Side-chain replacements in a minibinder against a Crp/Fnr family regulator

The target, a Crp/Fnr family transcriptional regulator from Gammaproteobacteria: MKLSFIDFLQQQGFSPEQASELNRQSEPIALAPRTIFMRQGDKVEYLYFVSEGLCQASYHTPEGKKFSKEFYWSGDCIVNFQSLLKQQHSPYALETLSASSLVRLPVAQVQLWRQQNHPCYQHLLETQLLYKENKERFMLLHTPQERYQLFSQQFPELTQQLTDYQLAAYIGITPISLSRIKKRLEVNKG

The starting 65-residue minibinder: STKEEYEKAKKSYEDYAALVAEQIKKIDDGDDTLFSEGDKDQMLHNLRKKELIYQAAKAEYEREQ

Folding the sequences together gives this model.
């Protein structure tokens, strides 16, 4: 189900008139699965809102290895804060994992919100901060098995949508370890 | 169909709401759980997103009736 960008903006505190104007400055885009829509090293030009779909942020090493940073799905707003705050090119790539409907808004609008101390900027920043704090605790305080159990309960749809490779990469274990964990948990329930 | 999307979104929302209620109760009561006080914000954030998806799917289904 596609979520409205206008509705999202109104939930961030914009009036209907302000939300309509911002929506007119935005562009809807439809992307096939496995489409890279921002490359690592690119100049960051847009904020992205996920109206429907599943996207991944990832880091790529010089050796070509890919590491999962974050997943985004319907209702998420993707802001490259590291690039925004440091005036740098993107440290990560963005890719669709499923067919996705996105809305992109020029990043200059996010800079304006930041300069004006607009509540939308604060809400986006706080959401990202809380996510990062939760991910840090998740990685530091839990065993591999506990991380799988927590993730599968917190994100049940993602658990069903992600491959073992993608899920293992996100929770910081190998696919072999994930397979062993799943088997162990199945036996212990029996 | 819009009915199938509505029913799927409703179930997803209701199942997650029950999980959140259960885990918040365990956290508050000191019962055995992997979830901690810090996890409440993430669970409530996820629940809010599911609520929005459910309400959007409901409105679309009702508009077609």

The binder's first helix and following loop meet the target between Glu146 and Glu157. Its second helix runs from target Arg137 past Phe155, Trp73 and Asp76 to Leu3 and Met1. All structures and outcomes here are computed, with no binding measured. Each round alters the binder and is compared with the baseline, the best design so far.

1. Y16N and A57V. Binder Tyr16, in helix 1, lies against target Gln154 and Pro156 and hydrogen-bonds to the Gln154 backbone; Ala57, in helix 2, grazes target Met1. This form is predicted to grip far less tightly, and the baseline stays. No reliable complex emerges. Asparagine is probably too short to replace the ring and its hydroxyl, though valine may contribute.

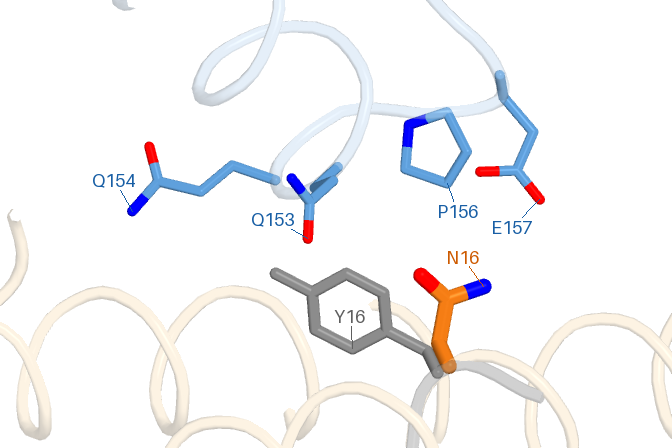
Y16N overlaid on the baseline pose near Gln154 and Pro156, with the old side chain gray, the new one orange and target residues blue. Throughout, dashed lines are the polar contacts of just the one model drawn; only those that persist from model to model count as bonds in the text.

2. S12R and H45R. Binder Ser12, in helix 1, hydrogen-bonds to target Glu157; His45, in helix 2, brushes target Asp76 and Thr127. The pair is expected to raise affinity and becomes the baseline. Arg12 forms a salt bridge with Glu157, and Arg45 rests on Thr127. Charge pairing and longer reach plausibly help, but their shares cannot be separated.

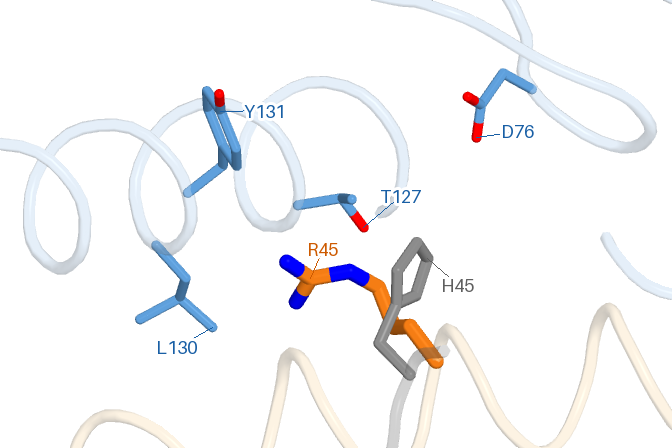
H45R with target Asp76, Thr127, Leu130 and Tyr131.

3. R45E, K49E and A56E. Along binder helix 2, Arg45 touches target Thr127, Lys49 lies against Trp73 and pairs with Asp76, and Ala56 meets Met1. The predicted verdict is greatly reduced binding, so all are dropped. The binder cannot be placed reliably. Acids at 45 and 49 would likely repel Asp76, besides forfeiting its salt bridge.

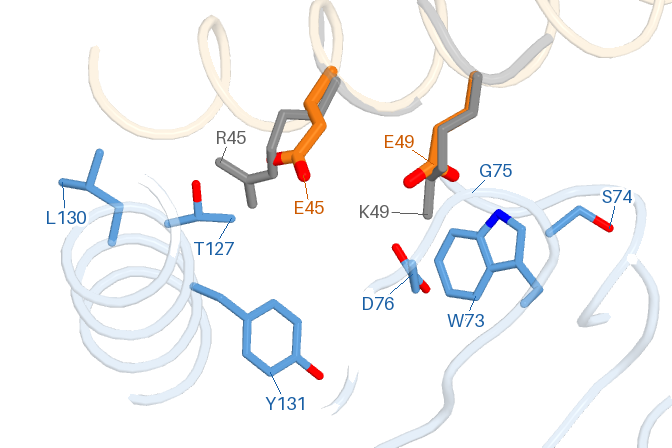
K49E and R45E overlaid on the baseline pose near target Trp73, Asp76 and Thr127.

4. E5P, K50Y and E64S. Binder Lys50, in helix 2, pairs with target Glu157; Glu5 and Glu64, near the ends, have no lasting contacts. Binding is expected to increase, and this becomes the baseline. Tyr50 lies against target Trp73 and Glu157, while Pro5 and Ser64 stay free. Binder Asn46 also gains Trp73, and Arg12 gains Pro156 and Gln160. Aromatic packing is the likeliest cause, with Arg12 still balancing the acid.

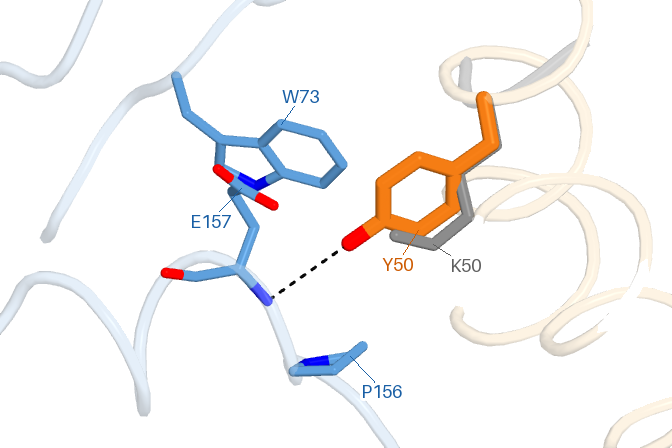
K50Y with target Trp73, Pro156 and Glu157.

5. P5L and D39W. Binder Pro5 is unengaged; Asp39, early in helix 2, skims target Asn134, Leu150 and Gln154. Modelling returns a large loss, and neither is kept. Leu5 reaches target Met1 and Trp39 covers Leu150 and Gln154, but binder Tyr16 loses its packing against Gln154, and Arg12 loses Pro156 and Gln160. The bulky indole may unsettle helix 1's contacts.

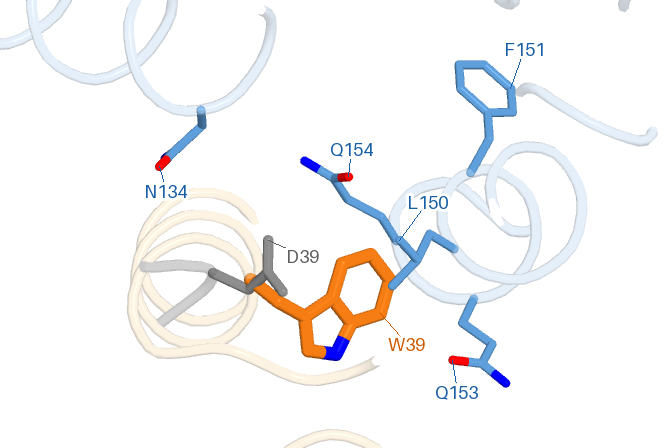
D39W with target Asn134, Leu150 and Gln154.

6. R12L, R45Y, K49R and A56M. Binder Arg12 and Lys49 form salt bridges with target Glu157 and Asp76; Arg45 touches Thr127 and Ala56 touches Met1. This variant is predicted to hold far more weakly and is set aside. Its placement is uncertain. Leucine cannot pair with Glu157, and methionine may crowd Met1, but neither effect is isolated.

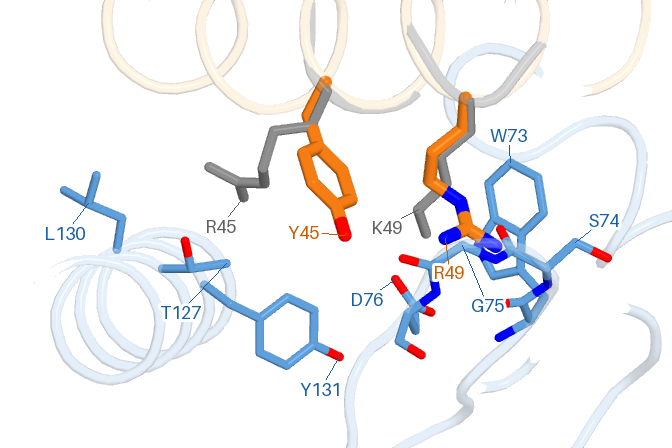
R45Y and K49R overlaid on the baseline pose near target Trp73, Asp76 and Thr127.

7. Y16L, L34W, Y50M and A57L. Binder Tyr16 bonds to target Gln154, loop residue Leu34 nestles against Glu146, Gln149 and Leu150, Tyr50 spans Trp73 and Glu157, and Ala57 meets Met1. Together these are expected to lower affinity sharply, leaving the baseline unchanged. No dependable pose results. Removing both tyrosine rings while enlarging the other side chains probably spoils the fit.

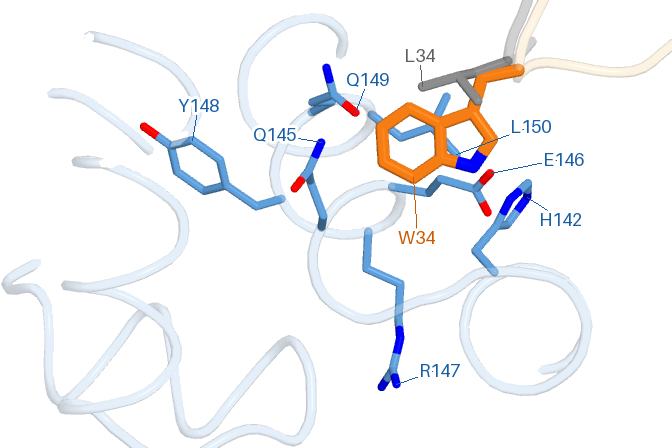
L34W overlaid on the baseline pose near target Glu146, Gln149 and Leu150.

8. P5E, D15N, M43F and E60A. Binder Pro5 and Asp15 make no stable contact; in helix 2, Met43 grazes target Gln154 and Glu60 lies against Met1. The computed verdict is improved binding, giving a new baseline. Phe43 settles against Gln154, to which binder Asp39 gains a backbone hydrogen bond. Ala60 retains Met1, Glu5 skims it and Asn15 stays free. Fuller enclosure of Gln154 may outweigh Arg12 losing Pro156 and Gln160, and Leu52 losing Leu3.

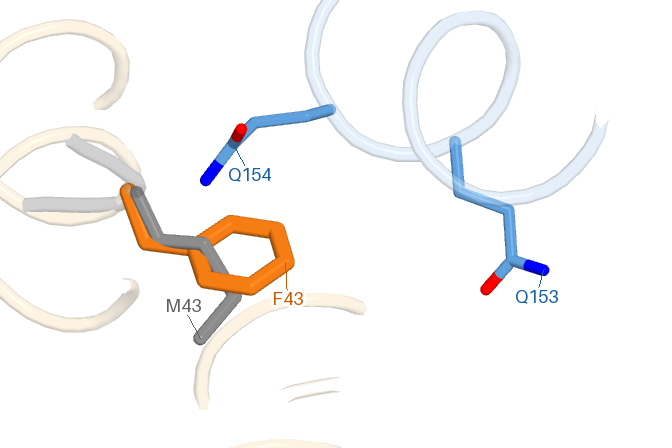
M43F with target Gln153 and Gln154.

9. L19V, Y50K and A60G. Binder Leu19, in helix 1, brushes target Gln153; Tyr50 contacts Trp73 and Glu157, and Ala60 contacts Met1. Binding is expected to fall far below the baseline, which stands. Val19 still brushes Gln153 and Lys50 recovers its salt bridge, but gives up Trp73. Gly60 leaves Met1, and Asp39's backbone bond disappears. Lost packing and glycine's poor helix propensity could both matter.

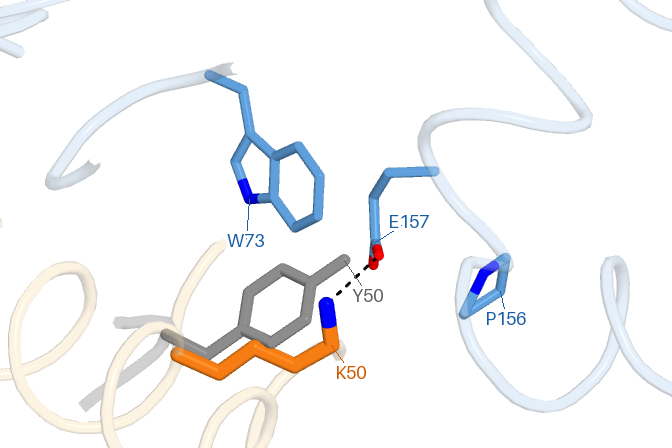
Y50K with target Trp73, Pro156 and Glu157.

10. D39P, K49Y and L52Y. In binder helix 2, Asp39 bonds through its backbone to target Gln154, Lys49 pairs with Asp76, and Leu52 touches Gln11. The prediction is a heavy loss, and all are discarded. The binder shifts: Pro39 meets target Phe138 and Tyr170, Tyr49 meets Leu3, and Tyr52 finds no partner. Binder Arg45 takes over Asp76, but Leu34 and Phe35 shed contacts, suggesting that the shift unseats the loop.

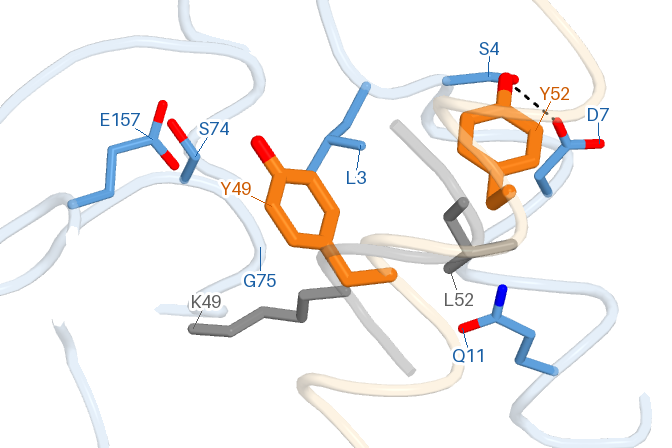
K49Y and L52Y with target Leu3, Gln11, Ser74 and Gly75.

11. E5R, Y16W, L34Y and N46L. Binder Tyr16 and Asn46 both hydrogen-bond to the target's Gln154 backbone; Leu34 sits by Leu150, and Glu5 skims Met1. The modelled grip is much weaker, so the baseline holds. The complex is poorly defined. Leucine cannot make Asn46's bond and tryptophan is unlikely to reproduce Tyr16's, which may explain it.

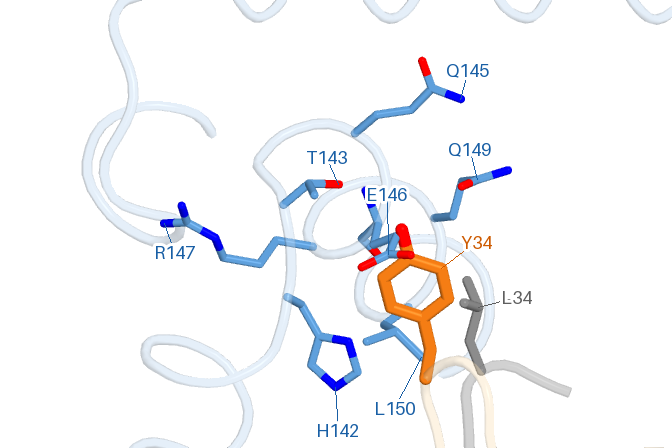
L34Y overlaid on the baseline pose near target Glu146, Gln149 and Leu150.

12. Q42E, N46F and A57Q. In binder helix 2, Gln42 lies against target Gln154 and Phe155, Asn46 contacts Trp73 and Phe155 while bonding to Gln154, and Ala57 meets Met1. These are expected to cut affinity steeply and are not retained. No convincing arrangement appears. Phenylalanine removes a hydrogen bond and may overfill the space, while glutamate risks burying a charge.

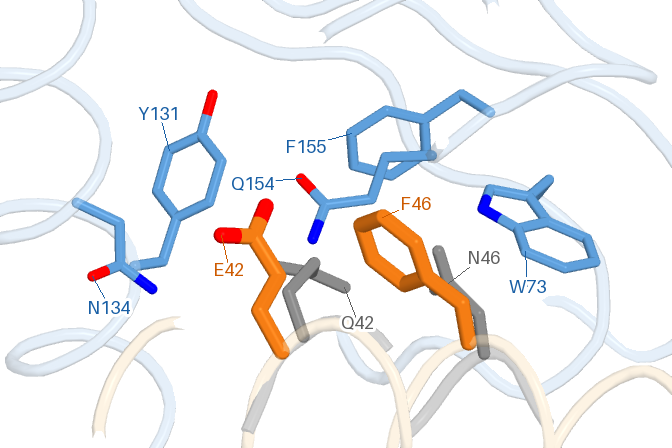
N46F and Q42E overlaid on the baseline pose near target Trp73, Gln154 and Phe155.

13. E5F, L34I, Q42K and K49R. Binder Glu5 grazes target Met1, Leu34 rests by Leu150, Gln42 by Phe155, and Lys49 pairs with Asp76. The predicted verdict is much poorer binding, and the baseline remains. With no trustworthy pose, the cause is unclear. Isoleucine preserves hydrophobicity and arginine preserves charge, so shape may matter, or the other replacements may be responsible.

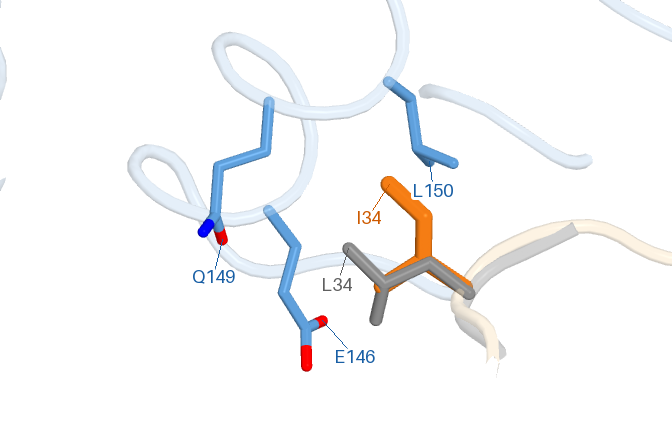
L34I overlaid on the baseline pose near target Glu146, Gln149 and Leu150.

14. D39V, K49H and Y50E. Binder Asp39 makes its backbone bond to target Gln154, while Lys49 and Tyr50 flank Trp73 and reach Asp76 and Glu157, respectively. Binding is expected to drop markedly, and none is adopted. The docking is unreliable. Histidine is shorter than lysine and mostly neutral, and Glu50 would face an acid, so unfavorable electrostatics seem likely.

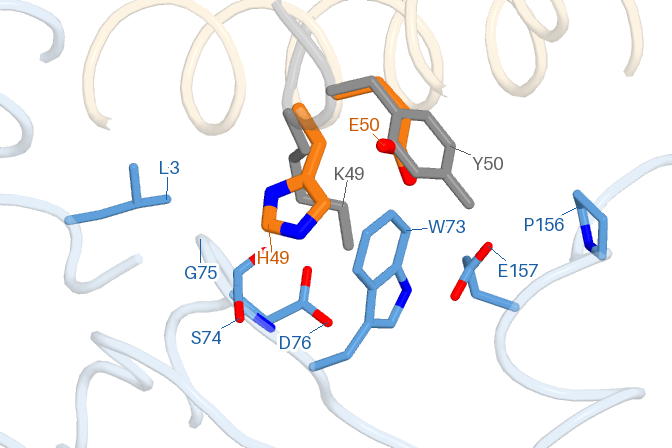
K49H and Y50E overlaid on the baseline pose near target Trp73, Asp76 and Glu157.

15. Q42L, L52A and A57E. Binder Gln42 contacts target Gln154 and Phe155, Leu52 contacts Gln11, and Ala57 contacts Met1. The calculation gives a large loss, leaving the baseline in place. Leu42 adds target Tyr131 and Glu57 bonds to the Met1 backbone, but Ala52 merely skims Leu3 and Asp39's backbone bond goes. Those losses may matter, though the contacts do not fully explain so large a drop.

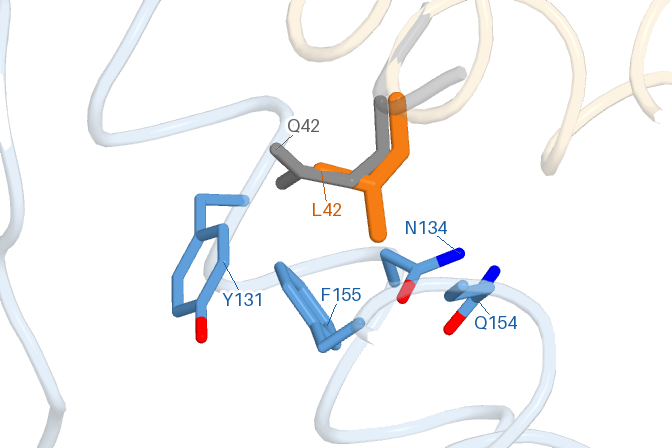
Q42L with target Tyr131, Gln154 and Phe155.

16. K25R and R45Y. Binder Lys25, in helix 1, has no persistent partner; Arg45 rests on target Thr127. This form is predicted to grip about as tightly, and the baseline is kept. Arg25 stays free, while Tyr45 retains Thr127 and hydrogen-bonds to Asp76. Position 45 apparently needs no positive charge, which points to the other replacements in round 6.

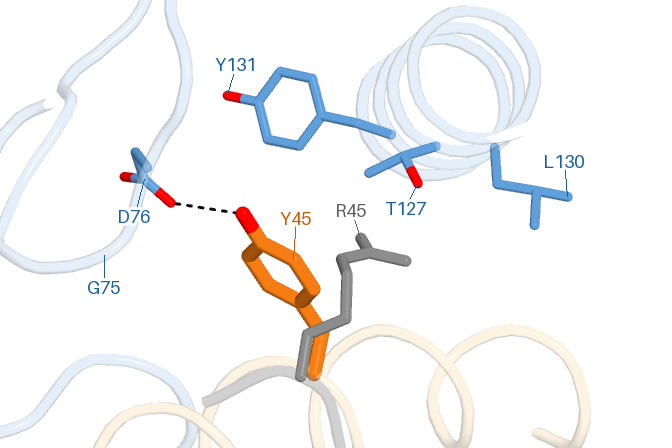
R45Y with target Asp76, Thr127 and Tyr131.

17. Q23R, S36L, F43M and I53M. Binder Gln23, in helix 1, and loop residue Ser36 brush target Gln153 and Arg137, respectively; Phe43 covers Gln154, and Ile53 touches Leu3. The set is expected to lower affinity and is not kept. Arg23 hydrogen-bonds to Gln153, Leu36 meets Arg137, Met43 keeps Gln154, and Met53 adds Trp73 and Ser74, while binder Gln42 loses Gln154. Contacts mostly grow and so explain little; the flexible methionines may carry a cost.

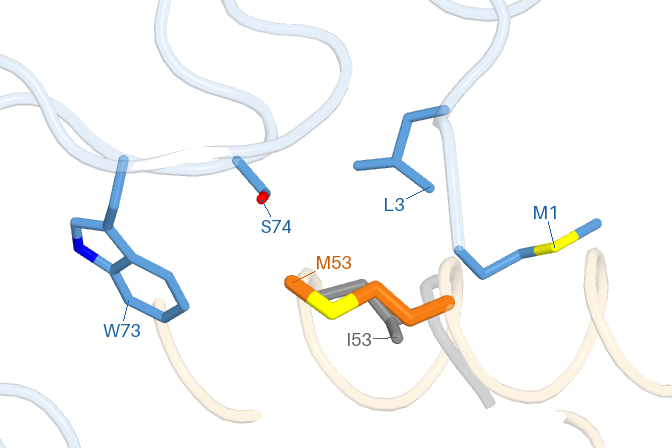
I53M with target Leu3, Trp73 and Ser74.

The best design comes from round 8, with a confidently modelled interface and far better predicted binding than the start. It carries S12R, D15N, M43F, H45R, K50Y, E60A and E64S, with position 5 back at glutamate.

Its sequence: STKEEYEKAKKRYENYAALVAEQIKKIDDGDDTLFSEGDKDQFLRNLRKYELIYQAAKAAYERSQ

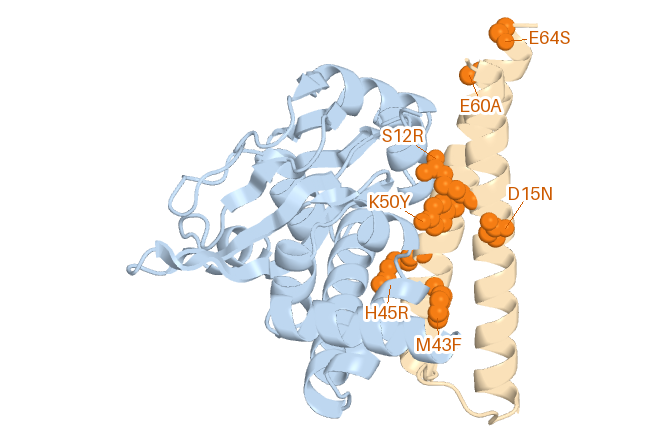
The final complex, with the target pale blue, the binder pale orange and side chains that differ from the start as orange spheres.

Since replacements always came in groups, individual preferences remain inferences. The predictions favor a binder that surrounds target Gln154, with Tyr16 and Asn46 hydrogen-bonding to its backbone and Phe35, Gln42 and Phe43 packed around it. They favor positive charges facing the target's acids, Arg12 at Glu157 and Lys49 at Asp76, and an aromatic ring at binder position 50 against target Trp73. Binder Leu34 suits the patch around target Leu150, Leu52 and Ile53 cover Gln11 and Leu3, and alanines at 56, 57 and 60 accommodate Met1. Position 45 appears to accept arginine or tyrosine against target Thr127.

The predictions argue against acids facing target Asp76 or Glu157, tryptophan or proline at binder position 39, and replacing Tyr16, Leu34, Asn46 or Lys49. Extra contacts alone are a poor guide, since several variants gain them and are still predicted to bind more weakly.